A tryptophan set in a loop, offering a broad and flat ring, is the most distinctive residue of the site considered here. It belongs to the target, a DUF4440 domain-containing protein from Bacteroidota.

Target sequence: MKKVLKLLLVFLILISTEAHTQTKSKEIMEADKIAIEKSQILAVTRQFTKLMIDRDITGLNKIVDLNFTLTHITGYVQSKEEWFSEIDKESMKYYSYEEVKTAVTIDGDKAIFTGQNLLDARIWGTRNNWRLQQTMNLEKRNGNWIILKSVASVF

The binder is a helical minibinder of 81 residues, which starts as: MSEKFREKLEKKFEKVLSKVKLSESAKSYYRNLAYNNLDQYPDLPNKEIVALIKQIVYLVYQQAGGKFDDKIDKELEELLN

The two are predicted to dock like this:
């Protein structure tokens, strides 16, 4: 009688310990997944800025949505084709950037990136060191993060 | 920016709108775009807000089918002196 009760208590303790361990493993795996996805989003948004500076339209087209739009710091909205044309003819020319702050929020296959940069650019004849906040909407497609739009403002 | 500087900047922008061939609704759009920036960024240094307004002036000339006027560019820069 007492030996059976002791064995039952040990068994219940072992079951509880195993359930606790499984919960911690799942939490660690989920945190690792989120960290990897944040790193991927930071990489693609930094690639976007590098491709802008390099005037690499072909590279930009691979990482943005078919219907990508850019909202300029003035609030003017450009289609992808309009913006690529401005880059190609150098009426919008990007020289360098300094990253000040980044933030990423992930919700399933969707993400929001916010980046504050000091951007050296000549935009329609005016060259300045722009204090630019970029807010980007991203969507994960076939394992890759694609940029749906970019909205610029002054920070 | 000071109220006096803002008045000078608005006067230059209205001069641009008076010289271009655009509908009143198009002029209203660019006026709102310009003045919303002045309202949204009251603490921007004068150099920075002039740089923003120059970009909007560029957009005005682009829609009107004209060339960006170097005289207007110089006049806007002279406000900073």
């Amino acid at each position: 009688m007492k030996k059976v009760l002791k064995l039952l208590l040990v068994f219940l303790i072992l079951i509880s310990t195993e359930a606790h361990t499984q919960t911690k493993s799942k939490e660690i795996m989920e945190a690792d997944k989120i960290a990897i996805e944040k790193s991927q989003i930071l990489a693609v948004t930094r690639q976007f800025t590098k491709l802008m500076i390099d005037r690499d339209i072909t590279g930009l087209n691979k990482i943005v949505d078919l219907n990508f739009t850019l909202t300029h710091i003035t609030g003017y909205v450009q289609s992808k084709e309009e913006w690529f044309s401005e880059i190609d003819k150098e009426s919008m020319k990007y020289y360098s950037y300094e990253e000040v702050k980044t933030a990423v929020t992930i919700d399933g296959d969707k993400a929001i990136f916010t980046g504050q940069n000091l951007l050296d650019a000549r935009i329609w004849g005016t060259r300045n060191n722009w204090r630019l906040q970029q807010t980007m909407n991203l969507e994960k497609r076939n394992g890759n993060w694609i940029i749906l739009k970019s909205v610029a403002s002054v920070f | 920016m000071s109220e006096k500087f803002r008045e000078k900047l608005e006067k230059k922008f209205e001069k641009v709108l008076s010289k271009v061939k655009l509908s009143e609704s198009a002029k209203s759009y660019y006026r709102n775009l310009a003045y919303n920036n002045l309202d949204q960024y009251p603490d921007l240094p004068n150099k920075e807000i002039v740089a923003l307004i120059k970009q909007i002036v560029y957009l005005v000339y682009q829609q009107a089918g004209g060339k960006f006027d170097d005289k207007i560019d110089k006049e806007l820069e002279e406000l900073l002196n």

All structures and outcomes here come from computed predictions of the interface, and none from a measurement. Each round makes a mutation in the best binder so far, called the reference. The starting design is the first reference, and the calculation cannot place it reliably on the target.

Round 1. What does A51K do in the binder's helix 3, where the alanine has no assignable target partner?

Result: The mutant is predicted to bind worse and is dropped. Its placement is also uncertain, so no contact explains the loss.

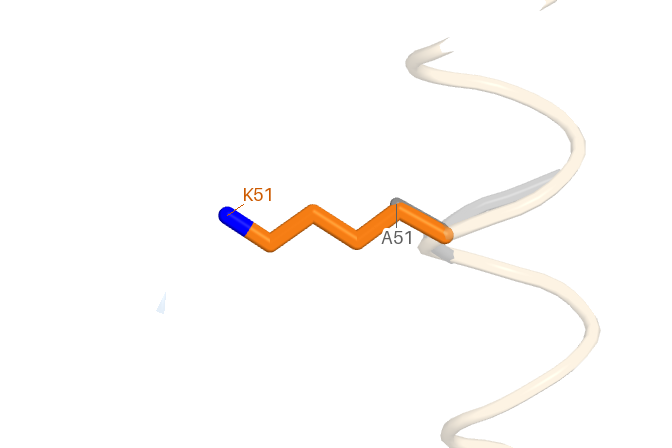
A51K, with the old binder laid onto the new pose, the old side chain gray and the new one orange; target residues, blue in close-ups, are too distant to be drawn. Each close-up shows one of several predicted models, with close polar atoms joined by dashes; the text follows the consensus of the predictions, so the two can differ.

Round 2. Binder K54, also in helix 3, has no known contacts. How does K54I, which trades its charge for a branched hydrocarbon, fare?

Result: The calculation disfavors it, and K54 stays. No dependable complex emerges to suggest why.

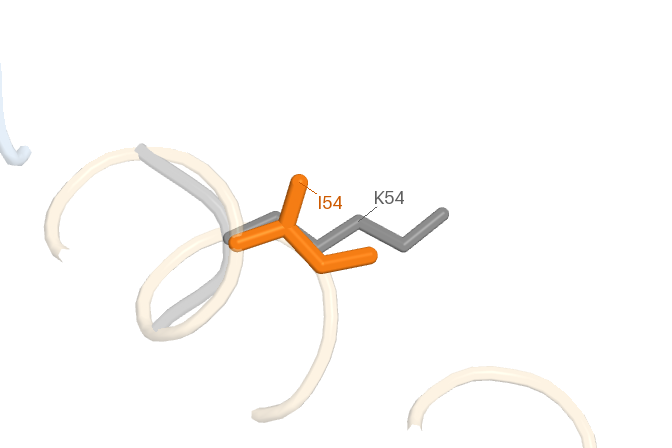
K54I, with the old binder laid onto the new pose and no target residue near enough to draw.

Round 3. What happens when L52Y puts an aromatic ring in helix 3, replacing a leucine whose partners are undefined?

Result: The mutation is computed to be unfavorable and is discarded. The binder still finds no settled position, which leaves the cause open.

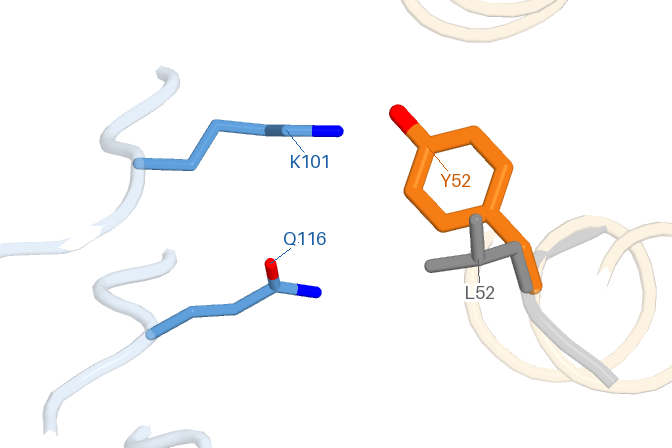
L52Y, with the old binder laid onto the new pose, beside target K101 and Q116.

Round 4. Binder L44 lies in a loop, with no established target contact. What is the effect of the more polar histidine in L44H?

Result: L44H is expected to reduce affinity, so leucine remains. The modelled complex is too uncertain to interpret.

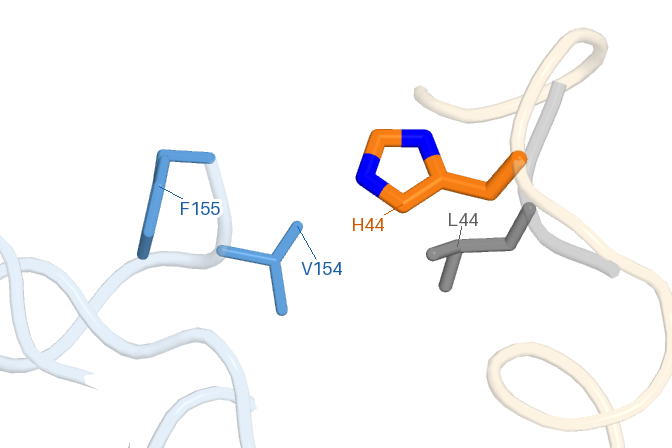
L44H with target V154 and F155.

Round 5. And if L44A trims that same loop leucine to a methyl group?

Result: This too underperforms in silico and is set aside, again without a reliable placement. Leucine may help shape the binder's loop, though no target contact shows this.

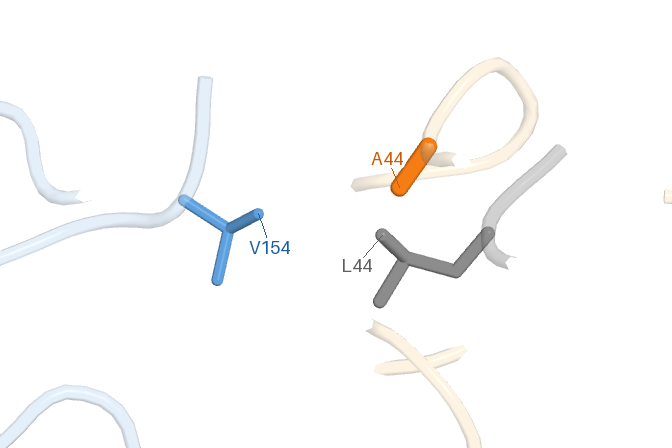
L44A with target V154.

Round 6. How does the binder respond to Y58Q, which exchanges a helix 3 ring with no defined partner for a flexible amide?

Result: It is predicted to bind worse, with no trustworthy structure to offer a reason. The starting design remains the reference.

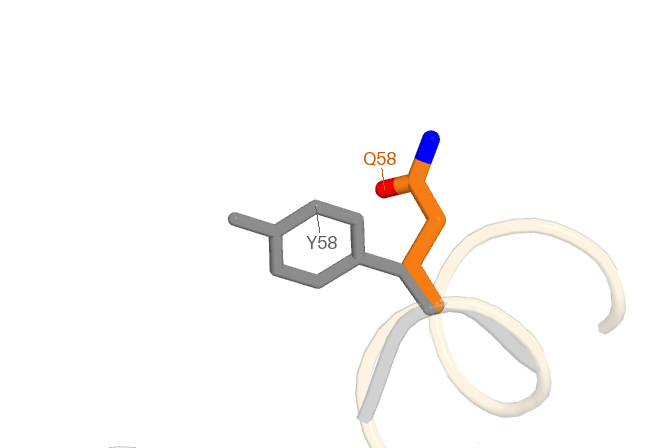
Y58Q, with the old binder laid onto the new pose and no target residue within drawing range.

Round 7. Binder Q55, in helix 3, likewise has no assignable contacts. What comes of Q55M, a nonpolar replacement of similar length?

Result: The mutant is predicted to bind far better and becomes the reference. The binder now takes a definite position, with M55 nestled against target T74, I123, W124 and W130. This largely hydrophobic patch probably suits methionine, which can mould itself to the tryptophan rings without the cost of burying a polar amide.

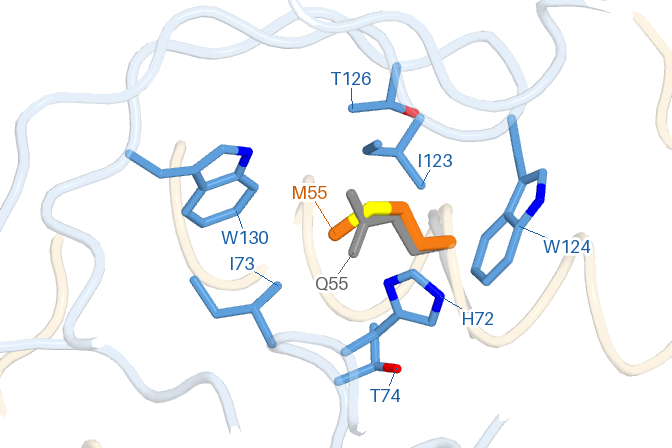
Q55M among target residues including T74, I123, W124 and W130.

Round 8. In this reference, Y29 of the binder's helix 2 rests against target Y76. What follows when Y29A removes the ring?

Result: Predicted binding is about the same, and the reference keeps Y29. Alanine makes no lasting contact with the target, so the meeting of the tyrosines appears to add little on balance.

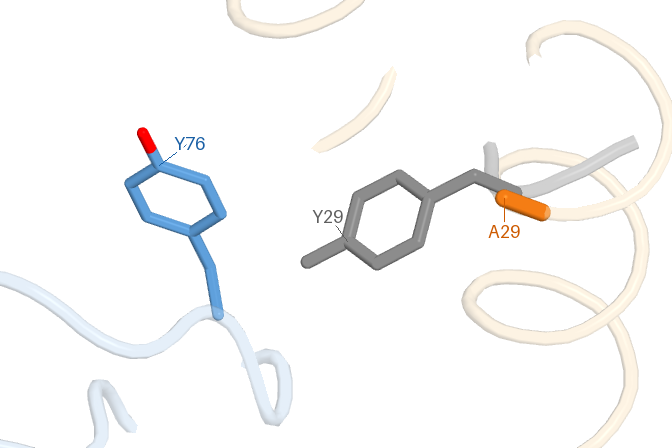
Y29A with target Y76.

Round 9. The binder's loop residue L44 only grazes target V154. What does L44P do there?

Result: It is strongly disfavored by the calculation and is dropped. The binder loses its defined position, which so faint a contact hardly explains. Proline restricts the backbone, and the losses with histidine and alanine also fit the idea that leucine supports the loop's shape.

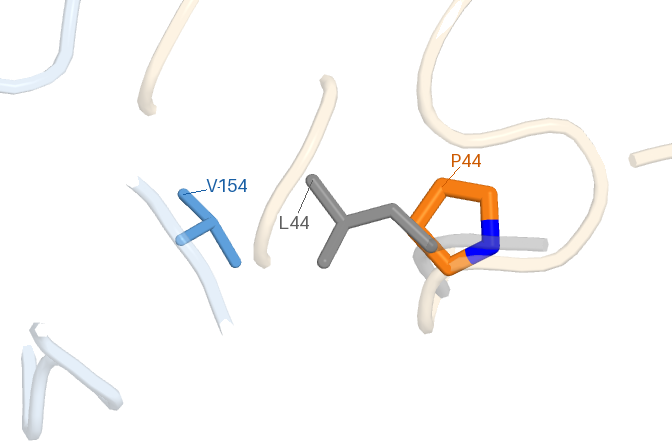
L44P with target V154.

Round 10. Binder E48, in helix 3, forms a hydrogen bond with target N128. How does the nonpolar swap E48L compare?

Result: E48L is expected to reduce affinity sharply, so glutamate stays. No reliable complex remains. Leucine's side chain cannot accept a hydrogen bond from the asparagine amide, which suggests that this part of the site needs a polar partner.

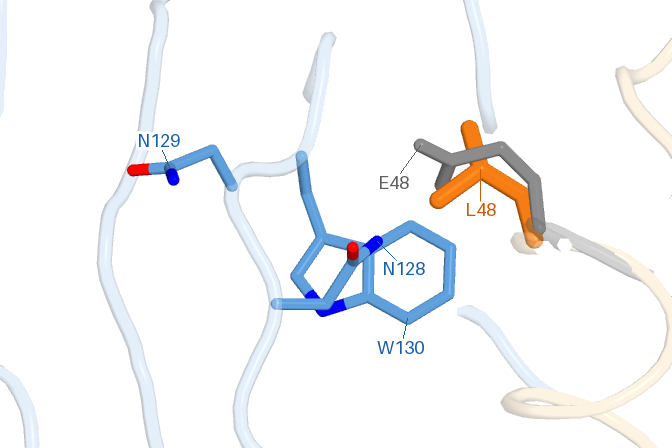
E48L, with the variant laid onto the earlier design's pose, beside target N128, N129 and W130.

Round 11. With M55 in place, A51 of the binder's helix 3 touches target W130. What does A51K do in this setting?

Result: It is computed to be favorable, and A51K+Q55M becomes the reference. K51 lies along target T126, N128 and W130, and forms hydrogen bonds with N128 and the backbone of R127. Lysine's hydrocarbon stem probably covers the ring while its amino tip reaches polar groups. The same mutation loses in round 1, so its value seems to depend on M55 first seating the helix.

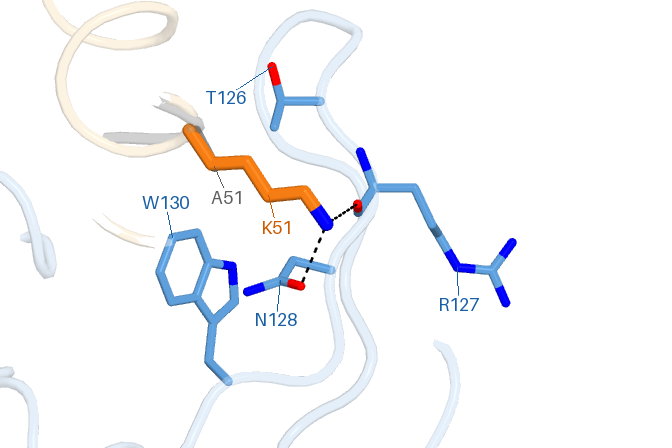
A51K with target T126, R127, N128 and W130.

Round 12. Binder E7, in helix 1, makes no persistent contact with the target. Does reversing its charge with E7K matter?

Result: The mutation is essentially neutral in silico and is not carried forward. Lysine also stays out of the interface, which probably explains why either charge serves.

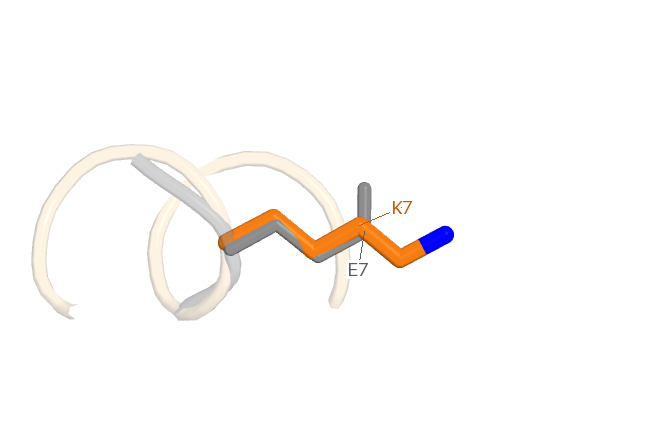
E7K, with no target residue close enough to draw.

Round 13. Binder L33, in helix 2, sits against target G75. How does the longer, unbranched side chain of L33M fare?

Result: The mutant is predicted to bind far worse, and L33 is retained. The binder can no longer be placed with confidence. Glycine leaves the target's backbone exposed, and leucine's compact, forked end may fit that surface in a way methionine cannot.

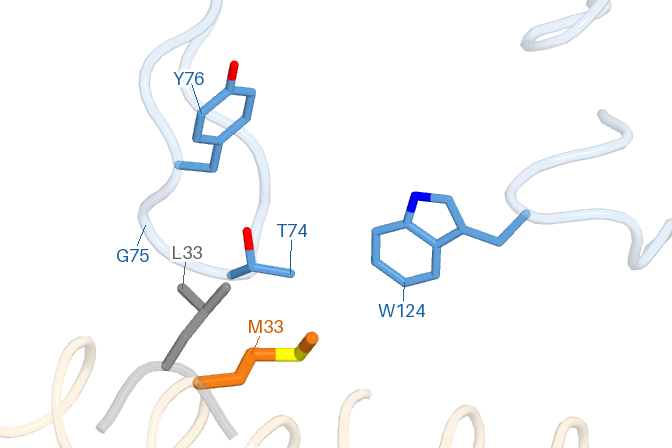
L33M with target T74, G75, Y76 and W124.

Round 14. What if L33Q instead presents an amide to target G75, in place of the same leucine?

Result: Glutamine underperforms by a wide margin in silico and is rejected. It still reaches target G75, so contact alone is not enough. Taken with methionine, this suggests that both the shape and the nonpolar character of leucine matter.

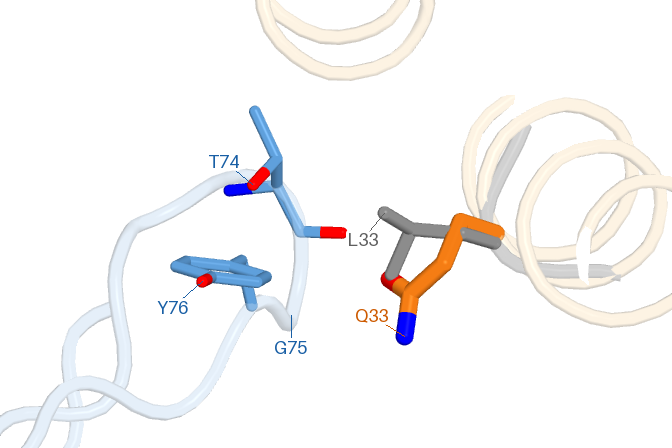
L33Q with target T74, G75 and Y76.

Round 15. Binder N37, in helix 2, leans on target T74 and forms a hydrogen bond with its backbone. What is the effect of N37V?

Result: Computed binding hardly changes, and the reference keeps N37. Valine gives up the hydrogen bond but still touches target T74. Its easier burial may offset the lost bond.

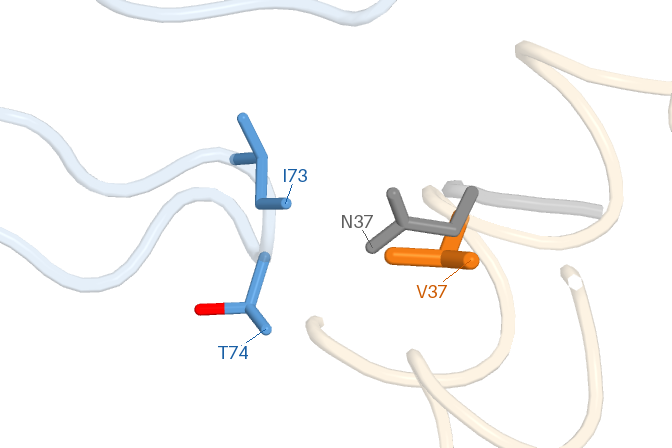
N37V with target I73 and T74.

Round 16. Binder Y41, in a loop, lies against target V154 and forms a hydrogen bond with its backbone. What happens with Y41L?

Result: The mutation is computed to be highly unfavorable and is discarded. The complex becomes uncertain. Leucine is shorter and has no hydroxyl, so it probably cannot replace tyrosine's hold on this target strand.

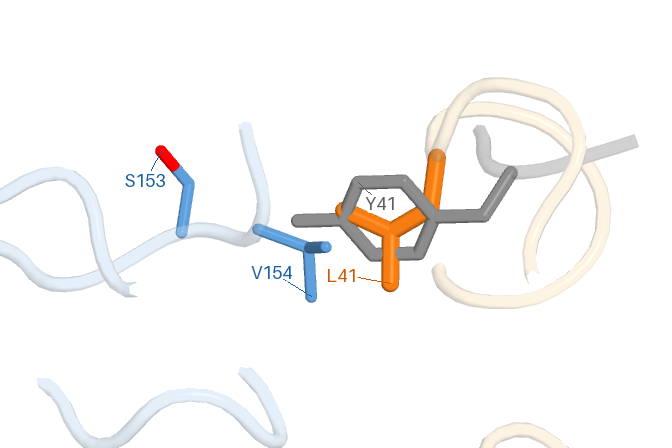
Y41L, with the variant laid onto the earlier design's pose, beside target S153 and V154.

Round 17. Back in helix 2, binder Y29 meets target Y76. What does enlarging its ring through Y29W bring?

Result: A large drop in affinity is expected, so tyrosine stays. The mutant has no dependable position on the target. Since alanine is tolerated here, excess bulk is a likelier cause than the loss of tyrosine's contact.

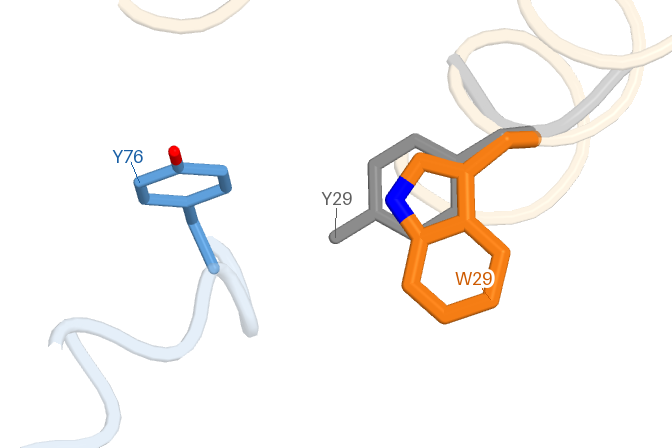
Y29W with target Y76.

Round 18. Binder M55, in helix 3, touches target T74, I123, W124 and W130. How does the shorter, branched side chain of M55V compare?

Result: Valine is disfavored by the calculation, and methionine is kept. V55 touches the same target residues and T126 as well, so the contacts alone do not explain the loss. Valine may fill the space less snugly, and it is generally less suited to a helix.

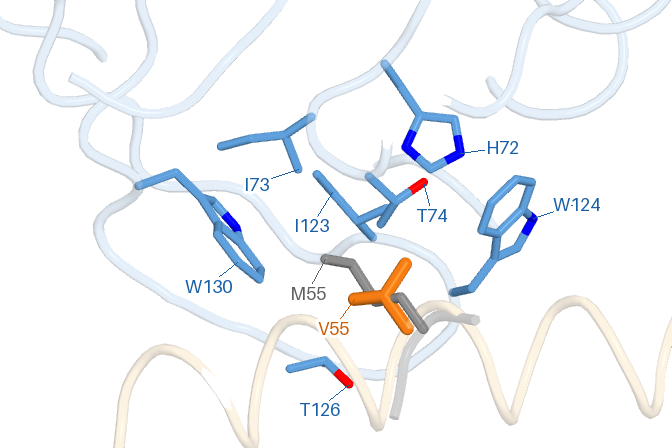
M55V among target residues including T74, I123, W124, T126 and W130.

The best design overall is A51K+Q55M, which is predicted to bind far better than the start and has a confidently modelled interface.

Final sequence: MSEKFREKLEKKFEKVLSKVKLSESAKSYYRNLAYNNLDQYPDLPNKEIVKLIKMIVYLVYQQAGGKFDDKIDKELEELLN

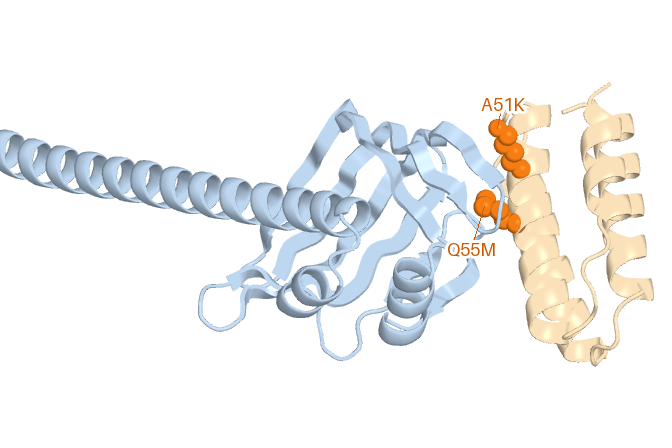
The whole final complex, with the target pale blue, the binder pale orange and the side chains that differ from the start as orange spheres.

Against this target, the predictions favor above all a flexible, nonpolar side chain at binder position 55, set against target T74, I123, W124 and W130. Methionine does better there than valine and far better than glutamine. Once it is present, they favor lysine at binder position 51, reaching target N128 and the R127 backbone, and a hydrogen-bonding glutamate at position 48, also facing target N128.

Binder L52, I56, Y58 and L59 complete this face of helix 3, together covering target I73, T74, Y76, W124 and W130. None of them is mutated in a reliably placed binder, so their preferences are less certain.

Outside that helix, the predictions favor binder L33 against target G75, binder Y41 bonded to the backbone of target V154, and leucine at binder loop position 44. There is more freedom at binder position 37, which accepts valine, and at position 29, which accepts alanine. The calculation argues against tryptophan at binder position 29, methionine or glutamine at 33, proline at 44, and leucine in place of the hydrogen-bonding side chains at 41 and 48.